Charge and grease on one face: designing a three-helix binder for an RPAP2 homolog

How do you hold a protein surface that is greasy and charged at once? The site here offers leucine, valine and isoleucine side chains, but acidic residues sit among them, with a lysine at one edge. A binder has to bury apolar surface while giving each of those charges a suitable partner.

The target is the RNA polymerase II subunit B1 CTD phosphatase RPAP2 homolog from Microchiroptera, a group of bats; enzymes of this family remove phosphates from the polymerase's tail. The binder is a 73-residue minibinder made of three helices. Everything said here about structure and binding comes from computation, and nothing has been measured.

Target sequence: MAESARLPSTRQKSRDSRASRKAAGTKQTSTLKQEDASKRKAELEEIVRRKIKFERKALHIVEQLLEENITEEFLKECGKFITPAHYSDVVDERSIIKLCGYPLCHNKLGIVPKQKYKISTKTNKVYDITERKCFCSNFCYKASKFFEAQIPKSPVWVREEERHPDFQLLQEGQRYG
Starting binder: SEARKQRLVNIFQRAVNVWLEQGELTAAEAQELERMFLEQIKQYGPEHFKNARAMMRDILREFEERKAAAAQQ

Backbone model:
Amino acid sequence: MAESARLPSTRQKSRDSRASRKAAGTKQTSTLKQEDASKRKAELEEIVRRKIKFERKALHIVEQLLEENITEEFLKECGKFITPAHYSDVVDERSIIKLCGYPLCHNKLGIVPKQKYKISTKTNKVYDITERKCFCSNFCYKASKFFEAQIPKSPVWVREEERHPDFQLLQEGQRYG
Amino acid sequence: SEARKQRLVNIFQRAVNVWLEQGELTAAEAQELERMFLEQIKQYGPEHFKNARAMMRDILREFEERKAAAAQQ
């Protein structure tokens, strides 16, 4: 897909659109097409910059949530800047390194390896991580799903500060006992 | 992208280290897994892997196949 008329015109904006309607096929029409193309290119570049910035932030958060000492406040803050897909990655990656998938849980997964399965099947049992098996307990599974359900599905780069959810965390009373 | 690539590299290295510390791998096995990972990244690029789960599944499958072949032949 070719991008044409991508001039590095600056943040020039066409403010006067009232006069442009009649001069179809004249020099004014050509000038307006060039200004519109430049404005559109600048808008696309800004969108790309925001997308890259917030995607990097989301990926950094995924890495941070693989640590063992995640606080409730930190988890809630992270939820503002990730998608459910990023959170799913956190759960998967925690289980790969033998941590309970719920970021607030300190338990290690004491996975006793099942018998080795033939690799030729699509059921690679050693690394077939179903959602429940990523967690040390039913509570952590439910708590994790409860948090995940609150995470907005919208792209992270379009979110506004006033619209962040007030994240709630499921309580059992004796989560670490 | 480069951030995604770096993240996959990081999780792979952490996983191998954890498995080594837990006694699920010997040092030789850890070296072989790391070598296979680097070969896959060099040959196919990091976008080849959909996510960390798929990456680990594919690499471990090939590792077990090589072990089985060496043991029988």
């Amino acid at each position: 897909m070719a991008e044409s008329a991508r001039l590095p015109s600056t943040r020039q904006k066409s403010r006067d659109s009232r006069a442009s309607r009649k001069a179809a096929g004249t020099k004014q029409t050509s000038t307006l097409k060039q200004e519109d193309a430049s404005k559109r290119k600048a808008e696309l570049e800004e969108i790309v910059r925001r997308k890259i910035k917030f995607e990097r932030k989301a990926l950094h958060i995924v890495e941070q949530l693989l640590e063992e000492n995640i606080t409730e406040e930190f988890l809630k803050e992270c939820g503002k800047f990730i998608t459910p897909a990023h959170y799913s990655d956190v759960v998967d990656e925690r289980s790969i390194i033998k941590l309970c998938g719920y970021p607030l849980c300190h338990n290690k997964l004491g996975i006793v390896p099942k018998q080795k399965y033939k690799i030729s099947t699509k059921t690679n049992k050693v690394y077939d991580i179903t959602e429940r098996k990523c967690f040390c307990s039913n509570f952590c599974y439910k708590a994790s799903k409860f948090f995940e359900a609150q995470i907005p599905k919208s792209p992270v780069w379009v979110r506004e500060e006033e619209r962040h959810p007030d994240f709630q965390l499921l309580q059992e009373g004796q989560r670490y006992g | 992208s480069e951030a995604r690539k770096q993240r996959l590299v990081n999780i792979f290295q952490r996983a191998v280290n954890v498995w080594l510390e837990q006694g699920e791998l010997t040092a030789a096995e850890a070296q072989e897994l790391e070598r296979m990972f680097l070969e896959q990244i060099k040959q196919y690029g990091p976008e080849h892997f959909k996510n960390a789960r798929a990456m680990m599944r594919d690499i471990l499958r090939e590792f077990e196949e090589r072990k089985a072949a060496a043991a029988q032949q």

In the starting model, the binder's helix 1 does most of the work. Its Arg7 and Arg14 form salt bridges with target Glu93 and Glu67, while Ile11, Val18 and Trp19 pack nearby. Helix 3 adds Arg53, paired with target Asp92, and Met56, against target Ile96. This is the first parent sequence.

What happens with Gln22Arg/Lys42Glu/Glu64Phe? Gln22, on helix 1, packs against target Lys98; Lys42 and Glu64 have no steady target contact. Computed binding goes down sharply, and the parent sequence stays. The model no longer places the binder with confidence. An arginine facing Lys98 would set two positive charges together, which may contribute, but the three swaps can't be separated.

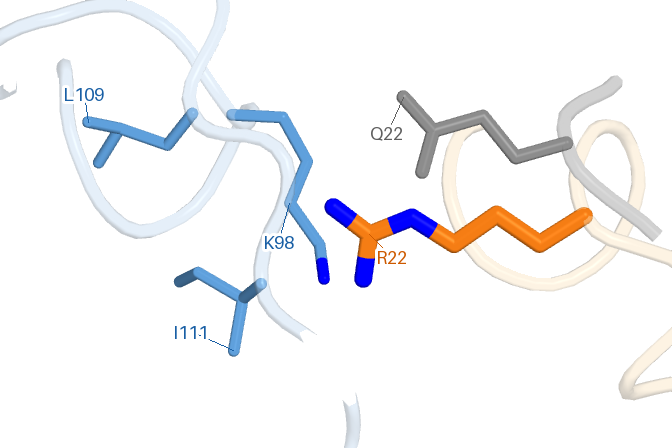
Gln22Arg laid onto the parent's pose near target Lys98, Leu109 and Ile111, with the old side chain in gray, the new one in orange and the target's residues in blue. Dashes in these pictures mark polar contacts in a single prediction; some don't hold up in repeat predictions, and the text doesn't count them.

Can the loop before helix 3 do without a side chain, as in Asn51Gly? Asn51 makes only marginal contact with target Asp89. Computed binding goes down, though not drastically, so the swap is dropped. The predicted pose loses its certainty. Glycine removes a polar side chain and makes the loop more flexible, a plausible cause given how little contact was there to lose.

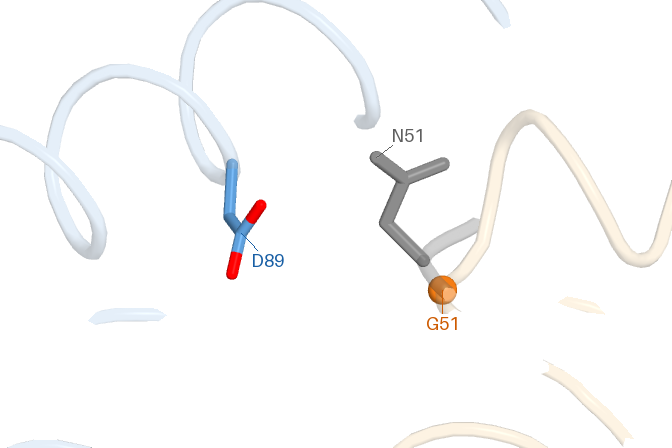
Asn51Gly on the binder, beside target Asp89.

What does Ile11Leu/Phe49Tyr/Arg61Ile do? Ile11 packs on target Glu93 and Ile97, Arg61 grazes target Asn124, and Phe49 has no steady contact. Computed binding goes up by a wide margin, and this variant becomes the parent sequence. Yet the contacts don't explain it: the pose shifts, Leu11 keeps only Glu93, Tyr49 and Ile61 touch nothing steadily, and both Arg7 and Val18 lose an apolar partner. The credit belongs to the trio, not to any one swap.

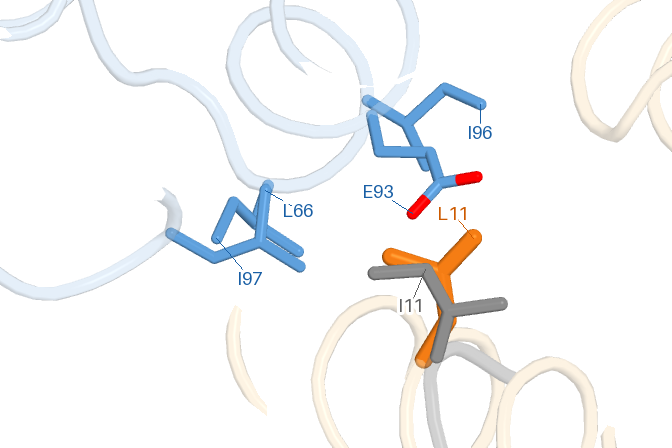
Ile11Leu on the binder, near target Leu66, Glu93, Ile96 and Ile97.

Is there something to reach near the start of helix 1? Ala3Met tests it, replacing a small residue that has no steady target contact. Computed binding goes up again, a clear gain, and the swap is carried forward. Met3 now packs on target Arg56, Leu59 and His60. The likely reason is simple: a longer apolar side chain covers surface that alanine leaves open.

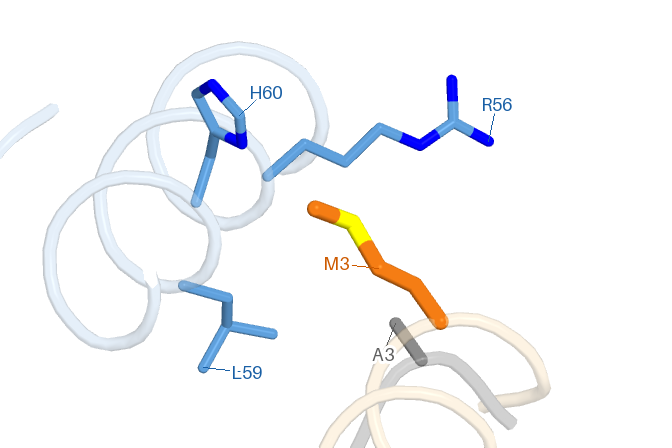
Ala3Met on the binder, with target Arg56, Leu59 and His60.

Could an aromatic side chain replace the charge in Arg53Trp? Arg53, on helix 3, has a salt bridge with target Asp92 and a hydrogen bond to target Ser95. The variant falls far below the parent sequence in computed binding and is rejected. Trp53 packs on Asp92 and Ile96, but the pose shifts and Met3 loses Leu59. Tryptophan has no positive charge to offer Asp92, which probably costs more than the added packing returns.

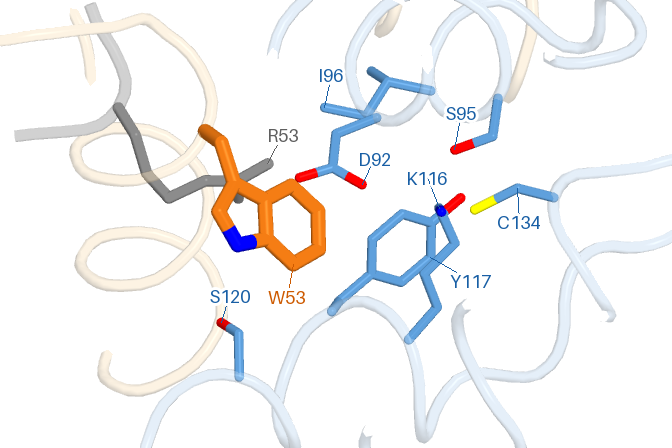
Arg53Trp on the binder, among target residues including Asp92, Ser95 and Ile96.

How much do the charges matter in Arg14Gln/Glu24Gln/Asn51Tyr? Arg14 has a salt bridge with target Glu67, a hydrogen bond to the backbone of Leu66 and packing on Ile97. Glu24 pairs with target Lys98, and Asn51 lightly touches Asp89 and Asp92. Computed binding drops heavily, so the parent sequence holds. No dependable pose remains. Two of the swaps trade a charged side chain for a neutral one, which fits the loss, though the shares are unknown.

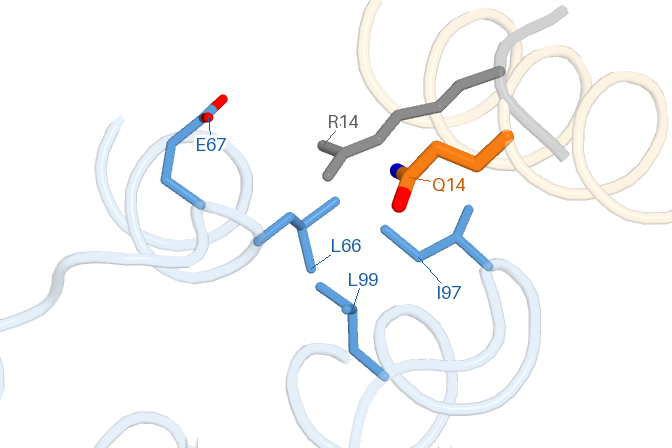
Arg14Gln laid onto the parent's pose, near target Leu66, Glu67, Ile97 and Leu99.

Will a branched side chain serve as well as a long one in Met56Ile? Met56 packs on target Ile96 from helix 3. Computed binding goes down by a moderate step, and methionine stays. Ile56 only grazes Ile96, and Trp19 of the binder loses its packing on target Lys98. Isoleucine is just as apolar but shorter, so reach is the probable difference.

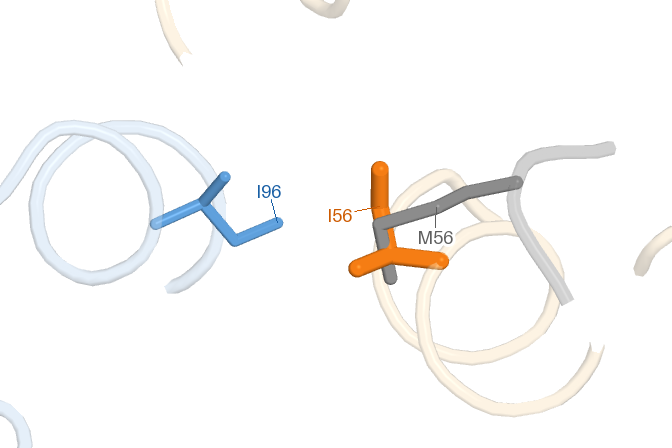
Met56Ile on the binder, against target Ile96.

What if Arg14 changes alone, to a small polar residue, as Arg14Ser? At stake are the same contacts with target Glu67, Leu66 and Ile97. Computed binding collapses, and the arginine is kept. The binder has no confidently predicted position. With no other swap to blame, Arg14 itself matters in the model, plausibly because serine has neither the charge nor the length to replace it.

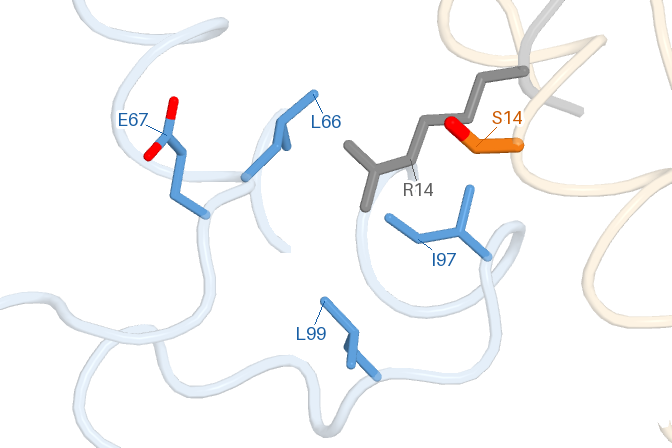
Arg14Ser on the binder, near target Leu66, Glu67, Ile97 and Leu99.

Does one extra carbon matter in Asn10Gln? Asn10, on helix 1, makes slight contact with target Glu63. Computed binding goes down a long way, and the swap is discarded. Gln10 touches Glu63 just as lightly, but the pose shifts and Arg53 loses its hydrogen bond to target Ser95. Those changes accompany the drop without fully explaining its size.

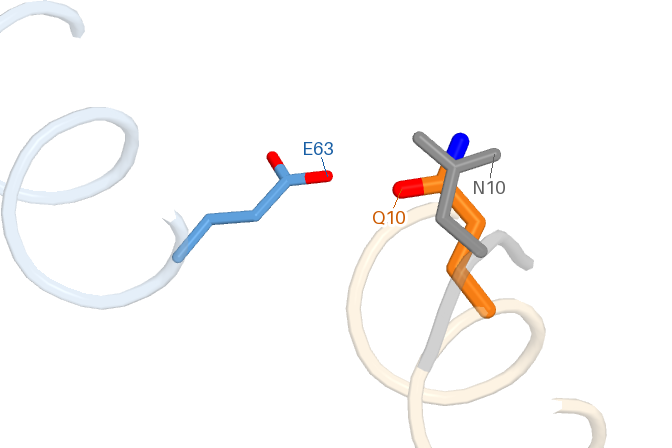
Asn10Gln on the binder, beside target Glu63.

How does helix 1 take Arg7Lys/Ala15Asp/Gln22Thr? Arg7 packs on target Glu63 and has a salt bridge with Glu93, Ala15 lightly touches Ile96 and Ile97, and Gln22 packs on Lys98. The result is a steep fall in computed binding, and the parent sequence survives. The model finds no trustworthy pose. A charged aspartate near two isoleucines is a poor match and may be part of the problem, but the swaps came together.

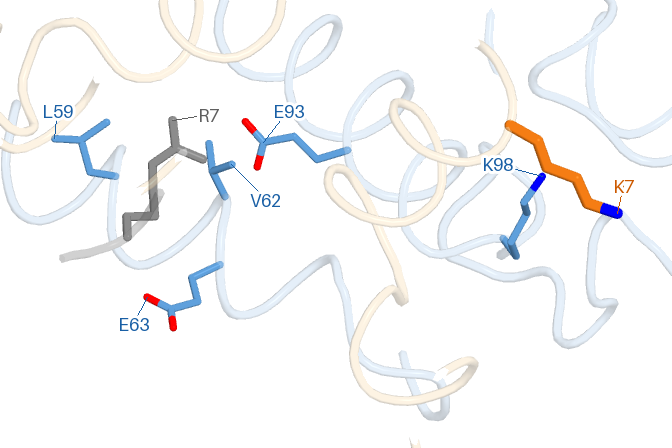
Arg7Lys laid onto the parent's pose, with target Glu63, Glu93 and neighboring residues.

Is there room for more bulk in Asn17Asp/Tyr44Asn/Ala52Val? Ala52 packs on target Glu93; the other two have no steady contact. Computed binding goes down severely, so none of these is kept. Val52 only brushes Asp89, Glu93 and Ile96, and Arg53 loses its hydrogen bond to Ser95. Valine's extra bulk may disturb a close fit, although the other two swaps could also contribute.

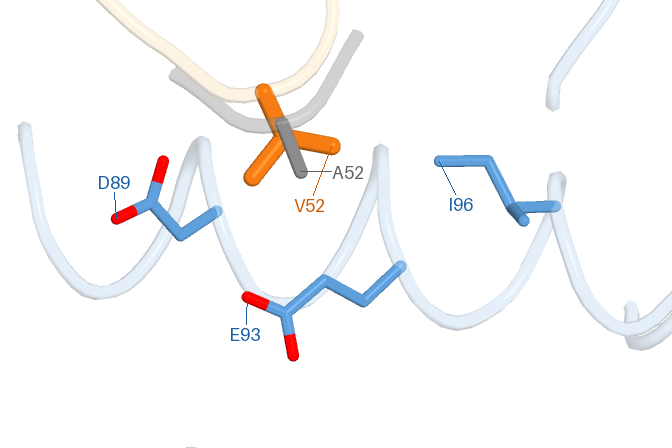
Ala52Val, with the old binder laid onto the new pose, near target Asp89, Glu93 and Ile96.

What about Asn10Gln/Leu11Val/Val18Asp? Asn10 grazes target Glu63, Leu11 packs on Glu93 and Val18 packs on Lys98. Computed binding again goes down by a large amount, and the parent sequence is unchanged. Confidence in the pose is gone. Asn10Gln is already harmful by itself in the model, so this result says little about the other two.

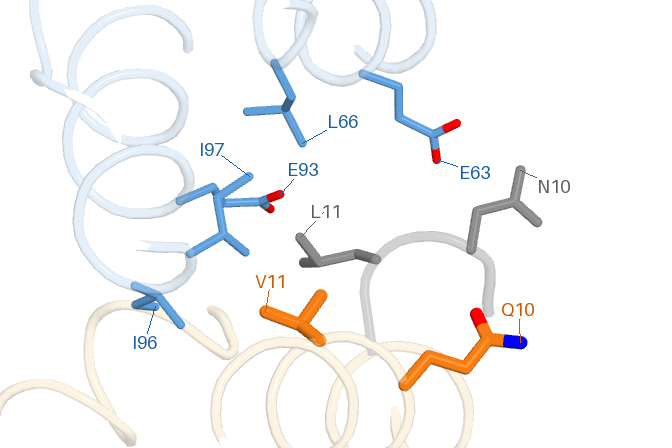
Asn10Gln and Leu11Val on the binder, near target residues including Glu63, Glu93 and Ile97.

Can the charge at position 14 be reversed, in Arg4Ser/Arg14Glu/Glu24Asn? Arg4 lightly touches target Leu59, Arg14 holds Glu67, Leu66 and Ile97, and Glu24 pairs with Lys98. The variant ranks far lower in computed binding and goes no further. It has no reliable pose. Glutamate facing Glu67 should repel where arginine attracts, a likely contributor among three swaps.

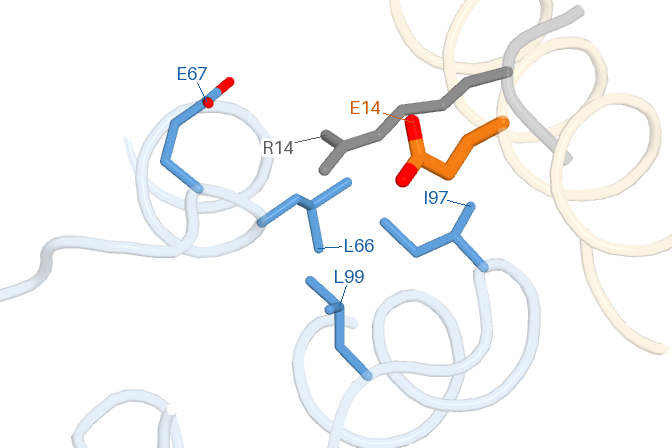
Arg14Glu laid onto the parent's pose, near target Leu66, Glu67, Ile97 and Leu99.

Is any positive charge enough at position 7, as in Arg7Lys on its own? Arg7 packs on target Glu63 and forms a salt bridge with Glu93. Computed binding plunges, and arginine remains. The predicted placement becomes uncertain. Lysine keeps the charge but lacks arginine's broader head group, which can form more hydrogen bonds, so charge alone seems insufficient here.

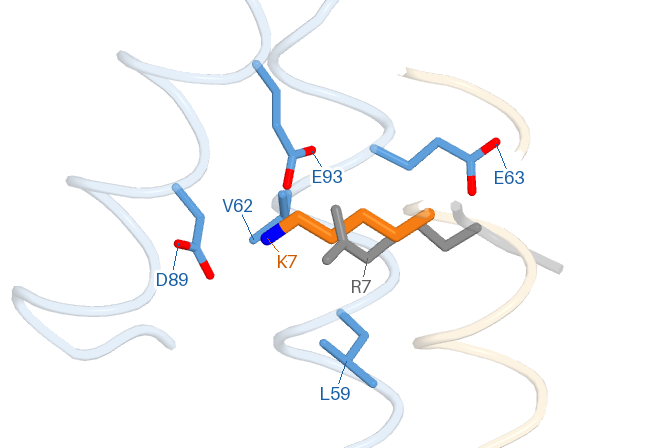
Arg7Lys laid onto the parent's pose, near target Leu59, Val62, Glu63, Asp89 and Glu93.

Must position 11 be apolar? Leu11Ser asks directly, since Leu11 packs on target Glu93. Computed binding goes down drastically, and leucine stays. No firm pose is predicted. Serine is small and polar, so the lost apolar bulk is the probable cause.

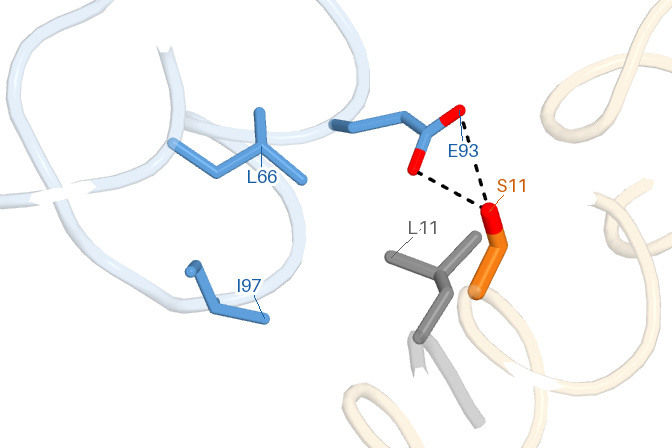
Leu11Ser on the binder, near target Leu66, Glu93 and Ile97.

And Asn10Glu/Ala15Pro/Arg53Lys? Asn10 grazes target Glu63, Ala15 grazes Ile96 and Ile97, and Arg53 holds Asp92 and Ser95. Computed binding suffers another large loss, leaving the parent sequence in place. The pose can't be trusted. Proline tends to break helices, and position 15 lies within helix 1, so it is a strong suspect, though not an isolated one.

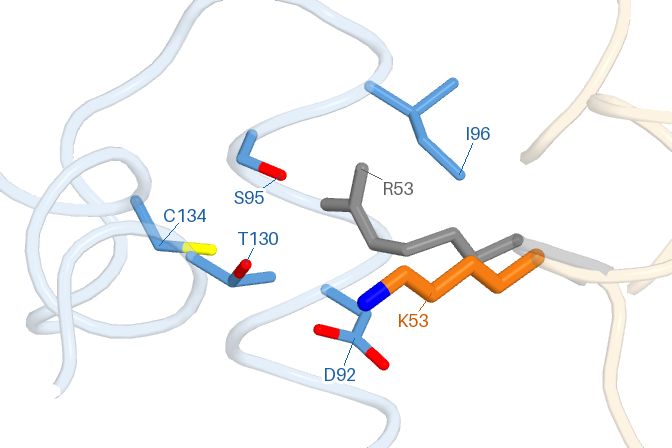
Arg53Lys laid onto the parent's pose, near target residues including Asp92, Ser95 and Ile96.

Does slightly more grease help in Val18Ile? Val18 packs on target Lys98. Computed binding goes down, by a moderate amount, and valine is retained. Ile18 packs on both Ile97 and Lys98, but Trp19 loses its hydrogen bond to the backbone of Ile96 and its packing on Lys98. The larger side chain probably gains its contact at its neighbor's expense.

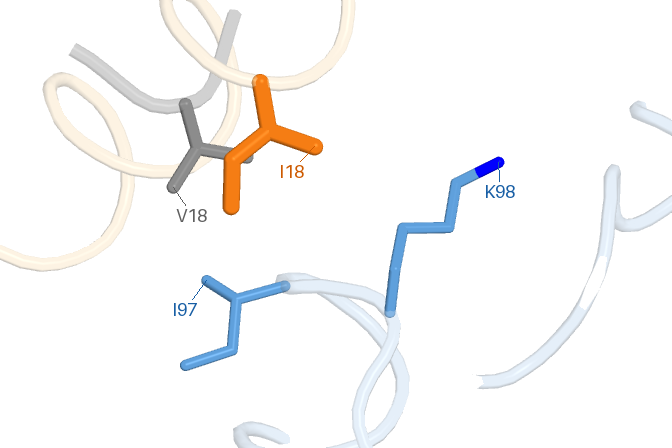
Val18Ile on the binder, with target Ile97 and Lys98.

The overall best is therefore the starting design plus Ala3Met, Ile11Leu, Phe49Tyr and Arg61Ile, with computed binding far above the start and a confidently predicted interface.

Final binder: SEMRKQRLVNLFQRAVNVWLEQGELTAAEAQELERMFLEQIKQYGPEHYKNARAMMRDILIEFEERKAAAAQQ

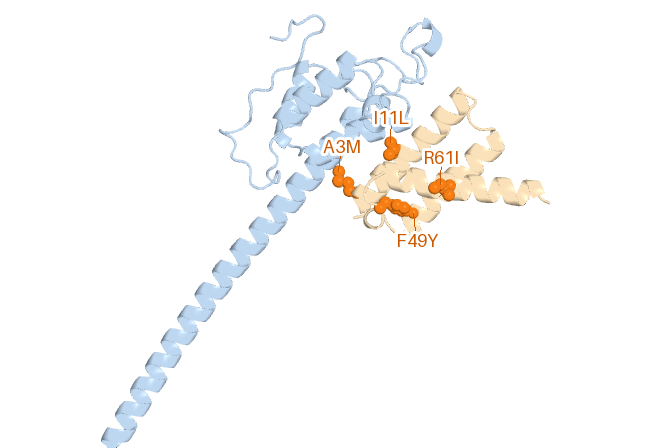
The whole final complex, with the target in pale blue, the binder in pale orange and the side chains that differ from the start as orange spheres.

What does this target want from a binder? The predictions favor arginine at positions 7 and 14, facing target Glu93 and Glu67: single swaps to lysine at 7 and serine at 14 both cost a great deal. Arginine also looks best at 53, opposite Asp92 and Ser95; tryptophan fails there alone, while lysine was tried only in company. Glu24 suits Lys98 on charge grounds, but its swaps were never isolated.

Between those charges, the site favors apolar side chains of particular shapes: methionine at 3 and 56, leucine rather than serine at 11, and valine at 18, where isoleucine disturbs Trp19. Asn10 and Asn51 look worth keeping despite their faint contacts. What to avoid is losing or reversing the arginines' charge, or assuming that an extra contact is a net gain. Added bulk at 52 and proline or aspartate at 15 also look risky, though those cases remain tangled with other swaps.